# Interface mutations in a minibinder against a Pseudomonas STAS-like protein

A loop tyrosine, offering its aromatic ring just ahead of a helix, was the most distinctive residue of the site examined on the target, a STAS-like domain-containing protein from Pseudomonas. The binder was a helical miniprotein of 86 residues. All structures and binding outcomes described here came from computed predictions of the interface, not from measurement.

Target sequence: MKPEKVFNVAEYTDTPIGRNSLDGPKNGADYRDNVVVPALVDYQTIKLDFSETIGTTPSFLEEIFGGIIRERILSPAELKRRVIVISKYESVKRNINKYIDEAAAKLN

Starting binder sequence: SGRVFTPAELEQVKARAIELAREVKRAHDAGDFKRAIAVIKEAIRLLADALDNDDPLIADMYQYGLEILGELQQLYREQEARRRRN

The two are predicted to dock like this:
């Protein structure tokens, strides 16, 4: 397993705002399933860099991080350790921890 | 009260909000937080006008916009404090 990979989110879309296919083809569920989860097979840590995007939304982020918890792909601790977000806005990082913890609480 | 928008008008609102978000990014990256604040406020007003139309993406963009406005305002205050010390 390789130690790390950095993904430039803008290479997927510079407008990462939708939750699932109802919001368009480039969405949180698609990014989770086709980029993030496959990368967790090959890399110990992945970094999702939002710096070249216009920003993001609660729906895009919650579908990725909450979805990984709902599908039981990683534990909350593993997810927080292995998938890191790079953003110019601290609220993005803070909200991700909230999405992980809230999704985990609903499993219990 | 929020206006009733057609589906086409809602798409126009989202497209315009995205264009404004591109300018916010440019201004932020240039360190021009005063301009970034002015532009994101325009985006927030645009999105607020369409909130009563049950479009979850507009609601998401609005909520995110409010959080980013708060962060830009903090960045601007920090930038101004630095100038006053120098």
């Amino acid at each position: 397993m390789k130690p790390e990979k950095v993904f430039n989110v803008a290479e997927y879309t510079d407008t990462p705002i939708g939750r699932n296919s109802l919001d368009g083809p480039k969405n949180g569920a698609d990014y989770r399933d086709n980029v993030v989860v496959p990368a967790l097979v090959d890399y110990q840590t992945i970094k999702l860099d939002f710096s070249e995007t216009i920003g993001t939304t609660p729906s895009f982020l919650e579908e990725i991080f909450g979805g990984i918890i709902r599908e039981r792909i990683l534990s909350p601790a593993e997810l927080k350790r292995r998938v890191i977000v790079i953003s110019k806005y601290e609220s993005v990082k803070r909200n991700i921890n909230k999405y992980i913890d809230e999704a985990a609480a609903k499993l219990n | 009260s929020g206006r009733v928008f057609t589906p086409a008008e809602l798409e126009q609102v989202k497209a315009r909000a995205i264009e404004l978000a591109r300018e916010v990014k440019r201004a932020h990256d240039a360190g021009d937080f005063k301009r970034a604040i002015a532009v994101i406020k325009e985006a927030i007003r645009l999105l607020a006008d369409a909130l009563d139309n049950d479009d979850p993406l507009i609601a998401d963009m609005y909520q995110y916009g409010l959080e980013i406005l708060g962060e830009l305002q903090q960045l601007y205050r920090e930038q101004e404090a630095r100038r006053r010390r120098n």

In the starting model, binder helix 1 lay against target Ile54 and formed salt bridges with target Asp14, Glu52 and Lys88. Helix 3 ran from target Ile17, past the Gly55 to Ser59 segment, to that tyrosine, Tyr89. Each variant was made from the best design at that point, called the working design.

## Arginine 22 to isoleucine and tyrosine 64 to threonine

Mutating binder arginine 22 to isoleucine and tyrosine 64 to threonine gave a variant that scored far below the working design. On helix 1, Ile22 still touched target Ile54 but could not replace the arginine's salt bridge to Asp14. On helix 3, the small Thr64 only grazed the target loop where tyrosine had covered Gly55 and Thr56. Either loss could have contributed.

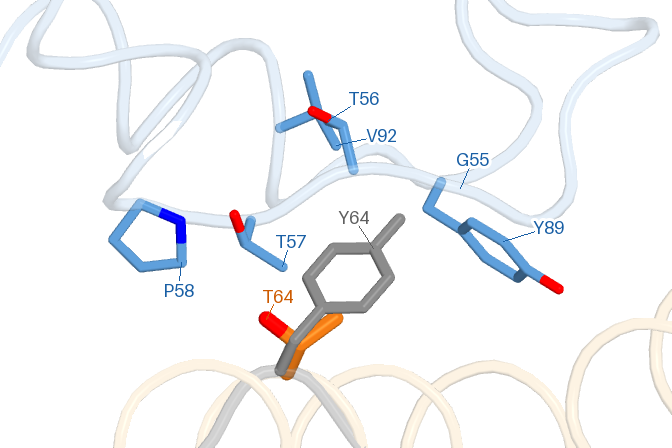
Binder tyrosine 64 to threonine, with the old side chain in gray, the new one in orange and target residues, including Gly55, Thr56 and Thr57, in blue. Each close-up shows one of several predicted models, with close polar atoms joined by dashes; the text goes by what most predictions agree on, which may be fewer bonds.

## Tyrosine 64 to serine and isoleucine 68 to glutamine

Predicted binding was essentially unchanged by tyrosine 64 to serine with isoleucine 68 to glutamine, and the pair was not kept. Ser64 hydrogen-bonded to the backbone of target Thr56, while Gln68 rested against target Tyr89 as isoleucine had. The new polar contact may have offset the loss of the ring's packing.

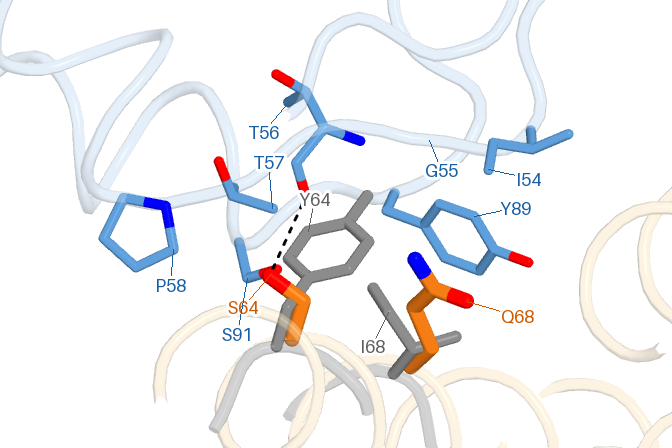
Tyrosine 64 to serine and isoleucine 68 to glutamine, beside target Gly55, Thr56 and Tyr89.

## Aspartate 60 to proline and methionine 61 to glutamine

Together, aspartate 60 to proline and methionine 61 to glutamine were predicted to weaken binding greatly. Asp60 had lain against target Thr57 and hydrogen-bonded to the side chain and backbone of Ser59, whereas Met61 had made only glancing contact. Neither replacement engaged the target consistently, and the binder sat differently. Proline lacks the carboxylate and can distort a helix, which made it the likelier cause, although it was not tested alone.

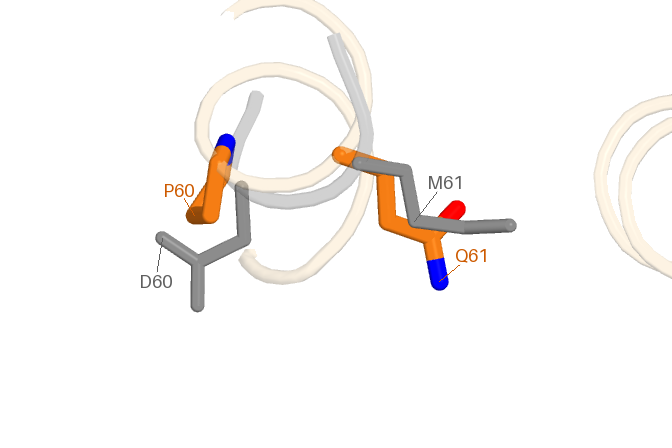
Aspartate 60 to proline and methionine 61 to glutamine, with the old binder laid onto the new pose.

## Glutamate 67 to asparagine

The glutamate 67 to asparagine variant scored about level with the working design, which stayed in place. Glu67 had hydrogen-bonded to target Asn95, and the shorter asparagine scarcely reached that residue or Ser91. The bond therefore appeared dispensable, although new packing by binder Ile18 and Asp60 may have compensated.

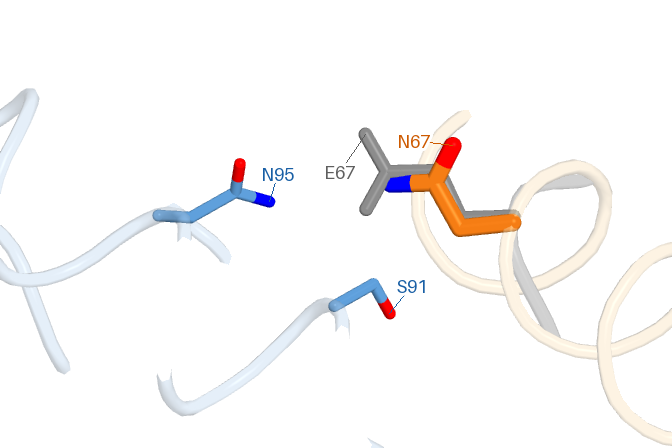
Glutamate 67 to asparagine, near target Ser91 and Asn95.

## Glutamate 67 to asparagine and glutamate 71 to glutamine

When glutamate 67 to asparagine was joined by glutamate 71 to glutamine, the variant scored far below the working design. Glu71 had fitted against target Tyr89, Glu90 and Ser91, hydrogen-bonding to the backbone of the latter two and to the serine hydroxyl. The mutant could not be placed reliably on the target. Since Asn67 alone had been tolerated, the result pointed to position 71, where a neutral amide probably suited the start of the target helix less well than a carboxylate.

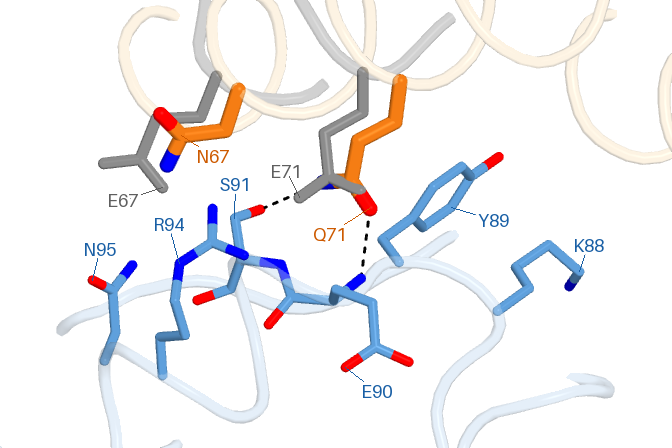
Glutamate 71 to glutamine and glutamate 67 to asparagine, with target Tyr89, Glu90, Ser91 and Asn95.

## Alanine 21 to isoleucine

Alanine 21 to isoleucine sharply weakened predicted binding. The alanine methyl had sat against target Ile54, and the mutant yielded no trustworthy binding geometry. A bulky, branched side chain may be hard to accommodate where helix 1 approaches the target so closely.

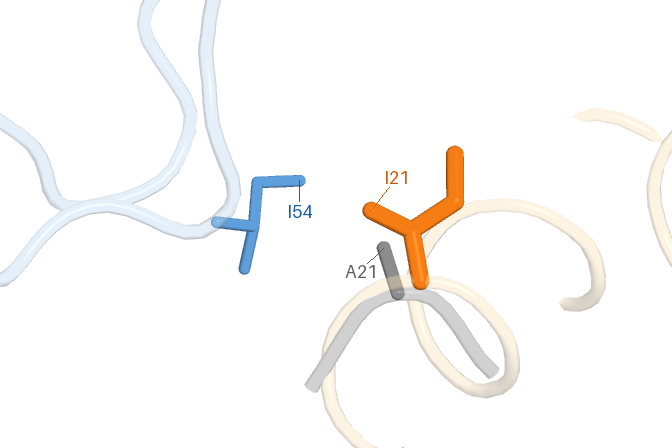
Alanine 21 to isoleucine, next to target Ile54.

## Arginine 22 to isoleucine

On its own, arginine 22 to isoleucine scored far below the working design. Contact with target Ile54 survived, but the salt bridge to Asp14 disappeared, suggesting that hydrophobic packing could not substitute for the charge pair. This mutation was enough to account for the first variant's result, leaving the effect of Thr64 unresolved.

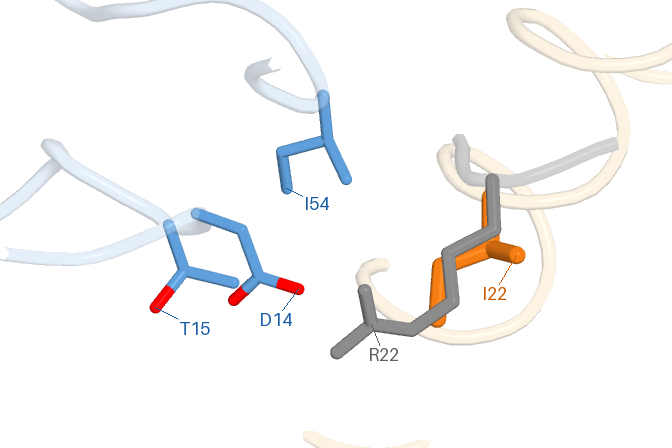
Arginine 22 to isoleucine, with target Asp14, Thr15 and Ile54.

## Glutamate 71 to valine

Changing glutamate 71 to valine was predicted to weaken binding severely. The model gave no dependable placement from which to read new contacts. Valine's side chain cannot form the hydrogen bonds that glutamate had made with target Glu90 and Ser91, a plausible reason for the decline.

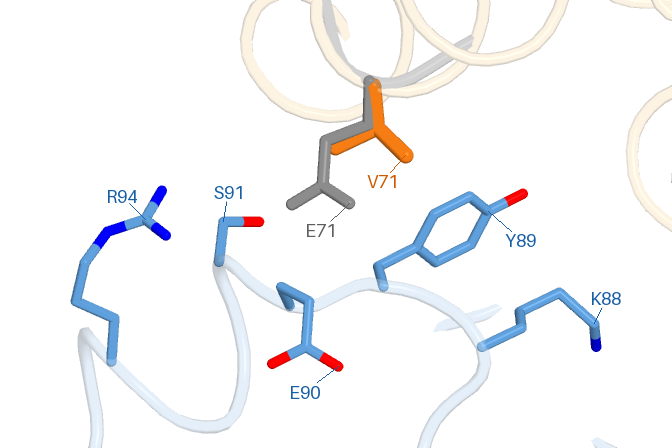
Glutamate 71 to valine, laid onto the earlier design's pose beside target Tyr89, Glu90 and Ser91.

## Tyrosine 64 to methionine and isoleucine 68 to methionine

With tyrosine 64 to methionine and isoleucine 68 to methionine, the variant scored above the working design and replaced it. The partners were unchanged: Met64 lay on target Gly55 and Thr56, and Met68 on Tyr89. Nearby, binder Glu67 gained packing against target Ser91, while helix 1 lost some contact with Ile54 and Tyr89. Flexible methionines may have followed the surface more closely, but the contacts did not clearly explain the gain, and neither mutation could be credited separately.

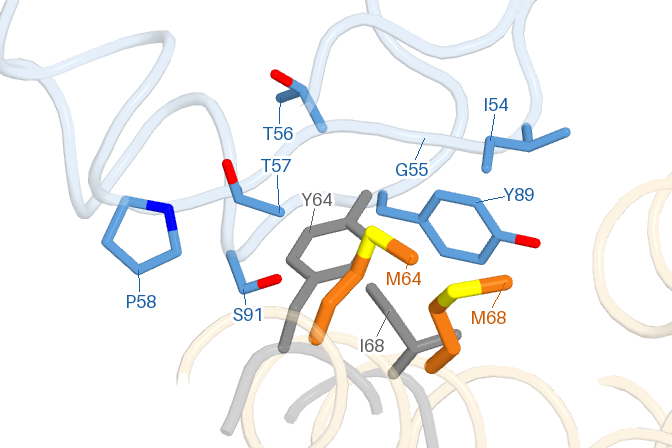
Tyrosine 64 to methionine and isoleucine 68 to methionine, with target Gly55, Thr56 and Tyr89.

## Arginine 22 to methionine

In this new background, arginine 22 to methionine scored far below the working design. Arginine had paired with target Asp14 and leaned on Ile54, whereas the mutant's position on the target was uncertain. Methionine offers much of arginine's length without its charge, so this result again implicated the salt bridge.

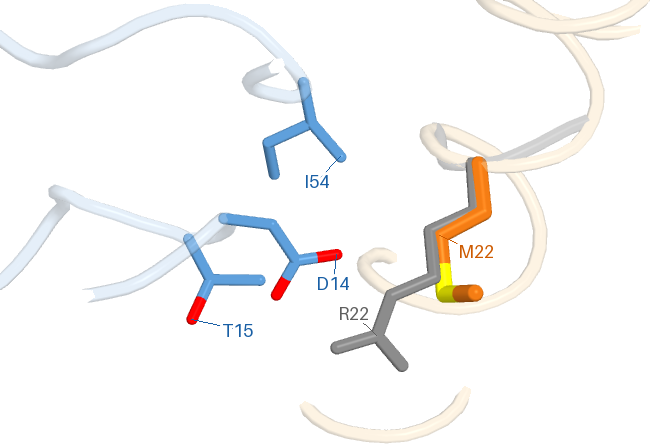
Arginine 22 to methionine, laid onto the earlier design's pose near target Asp14, Thr15 and Ile54.

## Lysine 25 to arginine and glutamate 71 to leucine

Combining lysine 25 to arginine with glutamate 71 to leucine greatly weakened predicted binding. Lys25 had formed a salt bridge with target Glu52, and Glu71 had bonded to Glu90 and Ser91; no reliable complex emerged after their replacement. Because arginine preserves the positive charge while leucine removes the carboxylate, suspicion fell mainly on Leu71, without clearing Arg25.

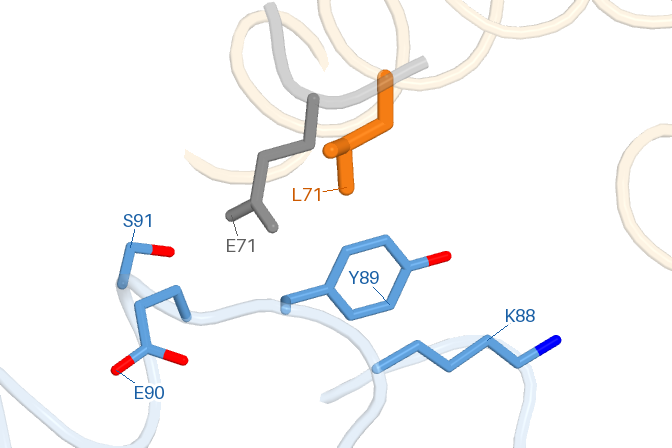
Glutamate 71 to leucine, with target Lys88, Tyr89, Glu90 and Ser91.

## Arginine 45 to proline and glutamate 67 to asparagine

Arginine 45 to proline with glutamate 67 to asparagine was predicted to strengthen binding, and both mutations were carried forward. Position 45, on helix 2, had no persistent target contact before or after, and Asn67 merely brushed target Ser91 and Asn95. Elsewhere, binder Asp60 gained hydrogen bonds to target Thr57 and the Gly18 backbone, His28 regained contact with target Tyr89, and Asp29 no longer sat close to the like-charged target Glu52.

An indirect adjustment of the binder's fit was one possible explanation. Asn67 had made no clear difference earlier, but that was before the methionines were introduced, so the gain could not be assigned to Pro45 alone.

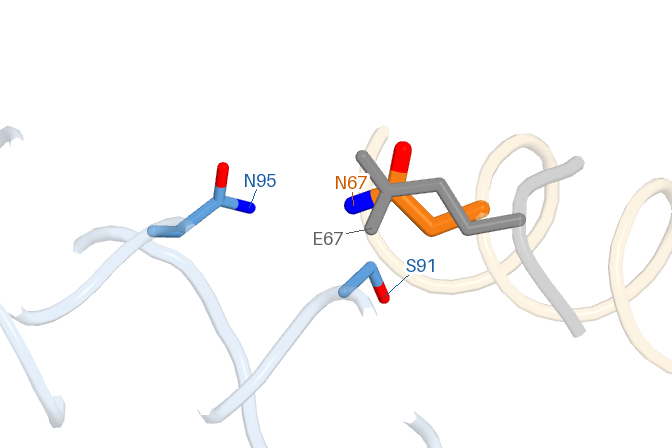
Glutamate 67 to asparagine, shown with target Ser91 and Asn95.

## Alanine 21 to isoleucine and glutamine 63 to isoleucine

The variant carrying alanine 21 to isoleucine and glutamine 63 to isoleucine scored below the working design. Ile21 did pack against target Ile54 here, but Ile63 kept little of the glutamine's contact with target Pro58, and binder Asp60 lost its newly acquired hydrogen bonds. Extra bulk at position 21 may have nudged the binder, consistent with the earlier single mutation, although position 63 could have contributed.

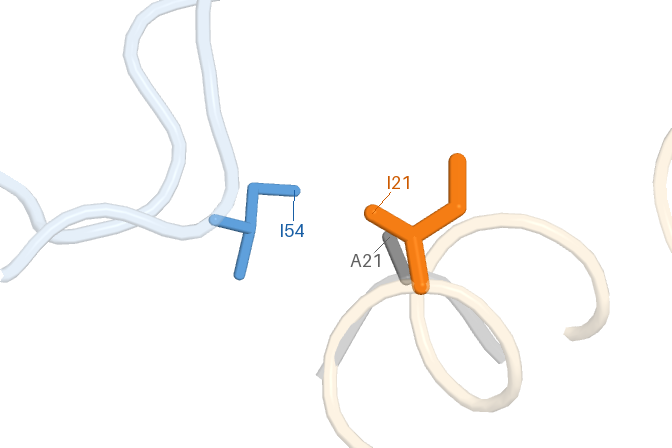
Alanine 21 to isoleucine, shown with target Ile54.

## Glutamate 71 to arginine

The charge reversal of glutamate 71 to arginine was predicted to weaken binding by a wide margin. Arg71 still lay against target Tyr89 but lost the hydrogen bonds to Glu90 and Ser91, and the salt bridge between binder Asp29 and target Lys88 also vanished. Backbone amides at the start of a helix favor a negative partner, which probably made arginine a poor match.

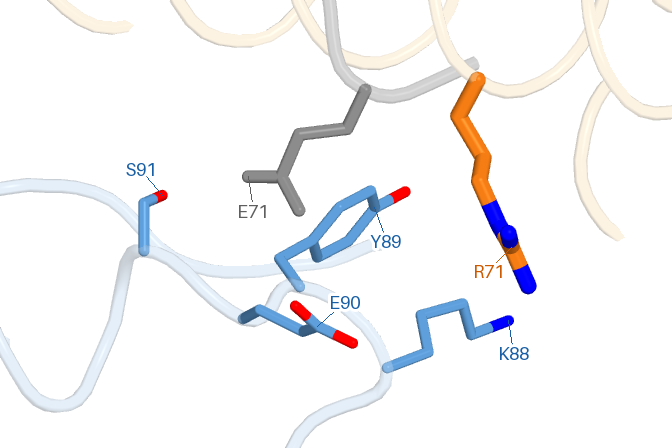
Glutamate 71 to arginine, beside target Lys88, Tyr89, Glu90 and Ser91.

## Glutamate 71 to aspartate

Glutamate 71 to aspartate scored above the working design and was incorporated into it. Asp71 retained packing with target Tyr89 and Ser91 and the hydrogen bonds to the serine's backbone and hydroxyl, while giving up contact with Glu90. A carboxylate directed at Ser91 thus seemed to be the important feature. The shorter side chain may have been easier to hold in place, but the contacts alone did not explain its advantage.

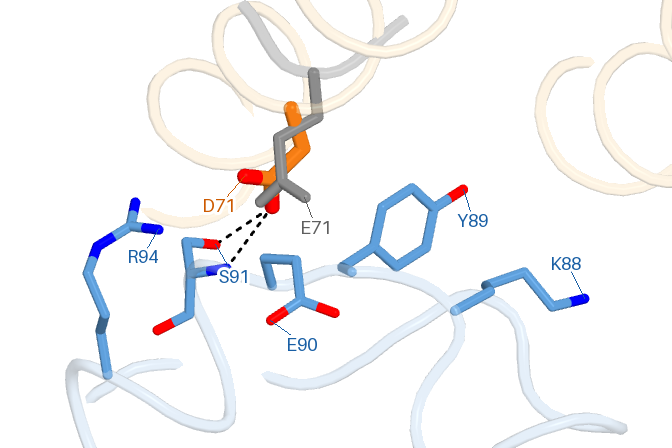
Glutamate 71 to aspartate, with target Tyr89, Glu90 and Ser91.

## Asparagine 67 to threonine

Asparagine 67 to threonine left predicted binding about the same and was not adopted. Both side chains only skimmed target Ser91 and Asn95, consistent with a tolerant position contributing little direct contact.

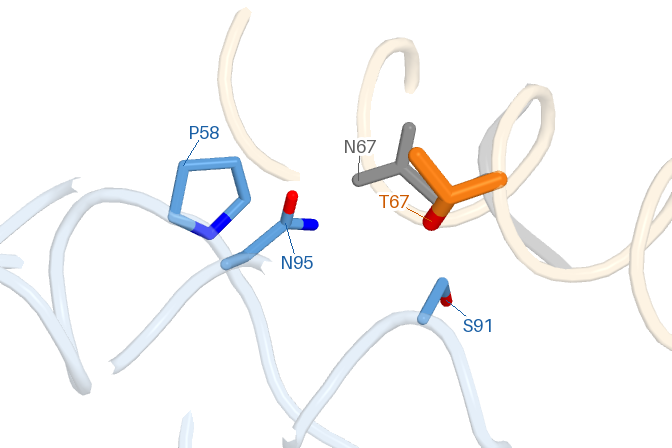
Asparagine 67 to threonine, near target Pro58, Ser91 and Asn95.

## The resulting design and the target's preferences

The best design combined arginine 45 to proline, tyrosine 64 to methionine, glutamate 67 to asparagine, isoleucine 68 to methionine and glutamate 71 to aspartate. It scored far above the starting design, and its interface was predicted with confidence.

Final binder sequence: SGRVFTPAELEQVKARAIELAREVKRAHDAGDFKRAIAVIKEAIPLLADALDNDDPLIADMYQMGLNMLGDLQQLYREQEARRRRN

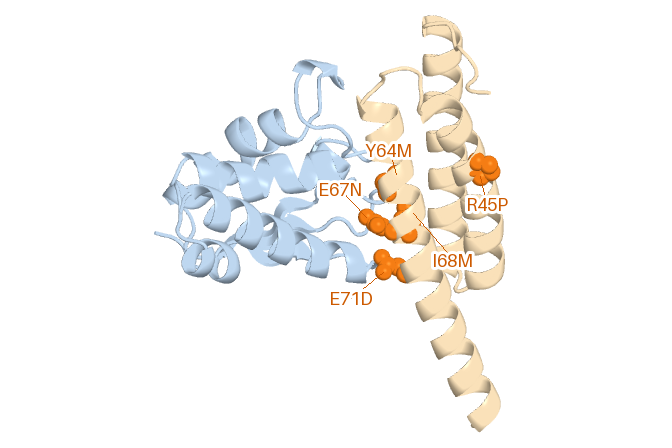
The whole final complex, with the target in pale blue, the binder in pale orange and side chains that differ from the start as orange spheres.

The predictions favored a binder with charged anchors around a packed center. Position 71 called for a carboxylate, preferably aspartate, against target Tyr89 and Ser91, and position 22 for arginine paired with target Asp14. Binder Asp60, bonded to target Gly18, Thr57 and Ser59, appeared to be another anchor, though it was changed only in a double mutant. Between these, the models preferred a small alanine at 21 against target Ile54, and methionines at 64 and 68 over target Thr56 and Tyr89. Binder Lys25 and Asp29 supplied salt bridges to target Glu52 and Lys88, while Leu57 and Leu72 covered target Ile17 and Tyr89, although none was tested individually. Position 67 accepted small polar residues.

The changes to avoid, on these predictions, were a neutral or positive residue at 71, a hydrophobic replacement at 22, added bulk at 21, and proline at 60 combined with glutamine at 61.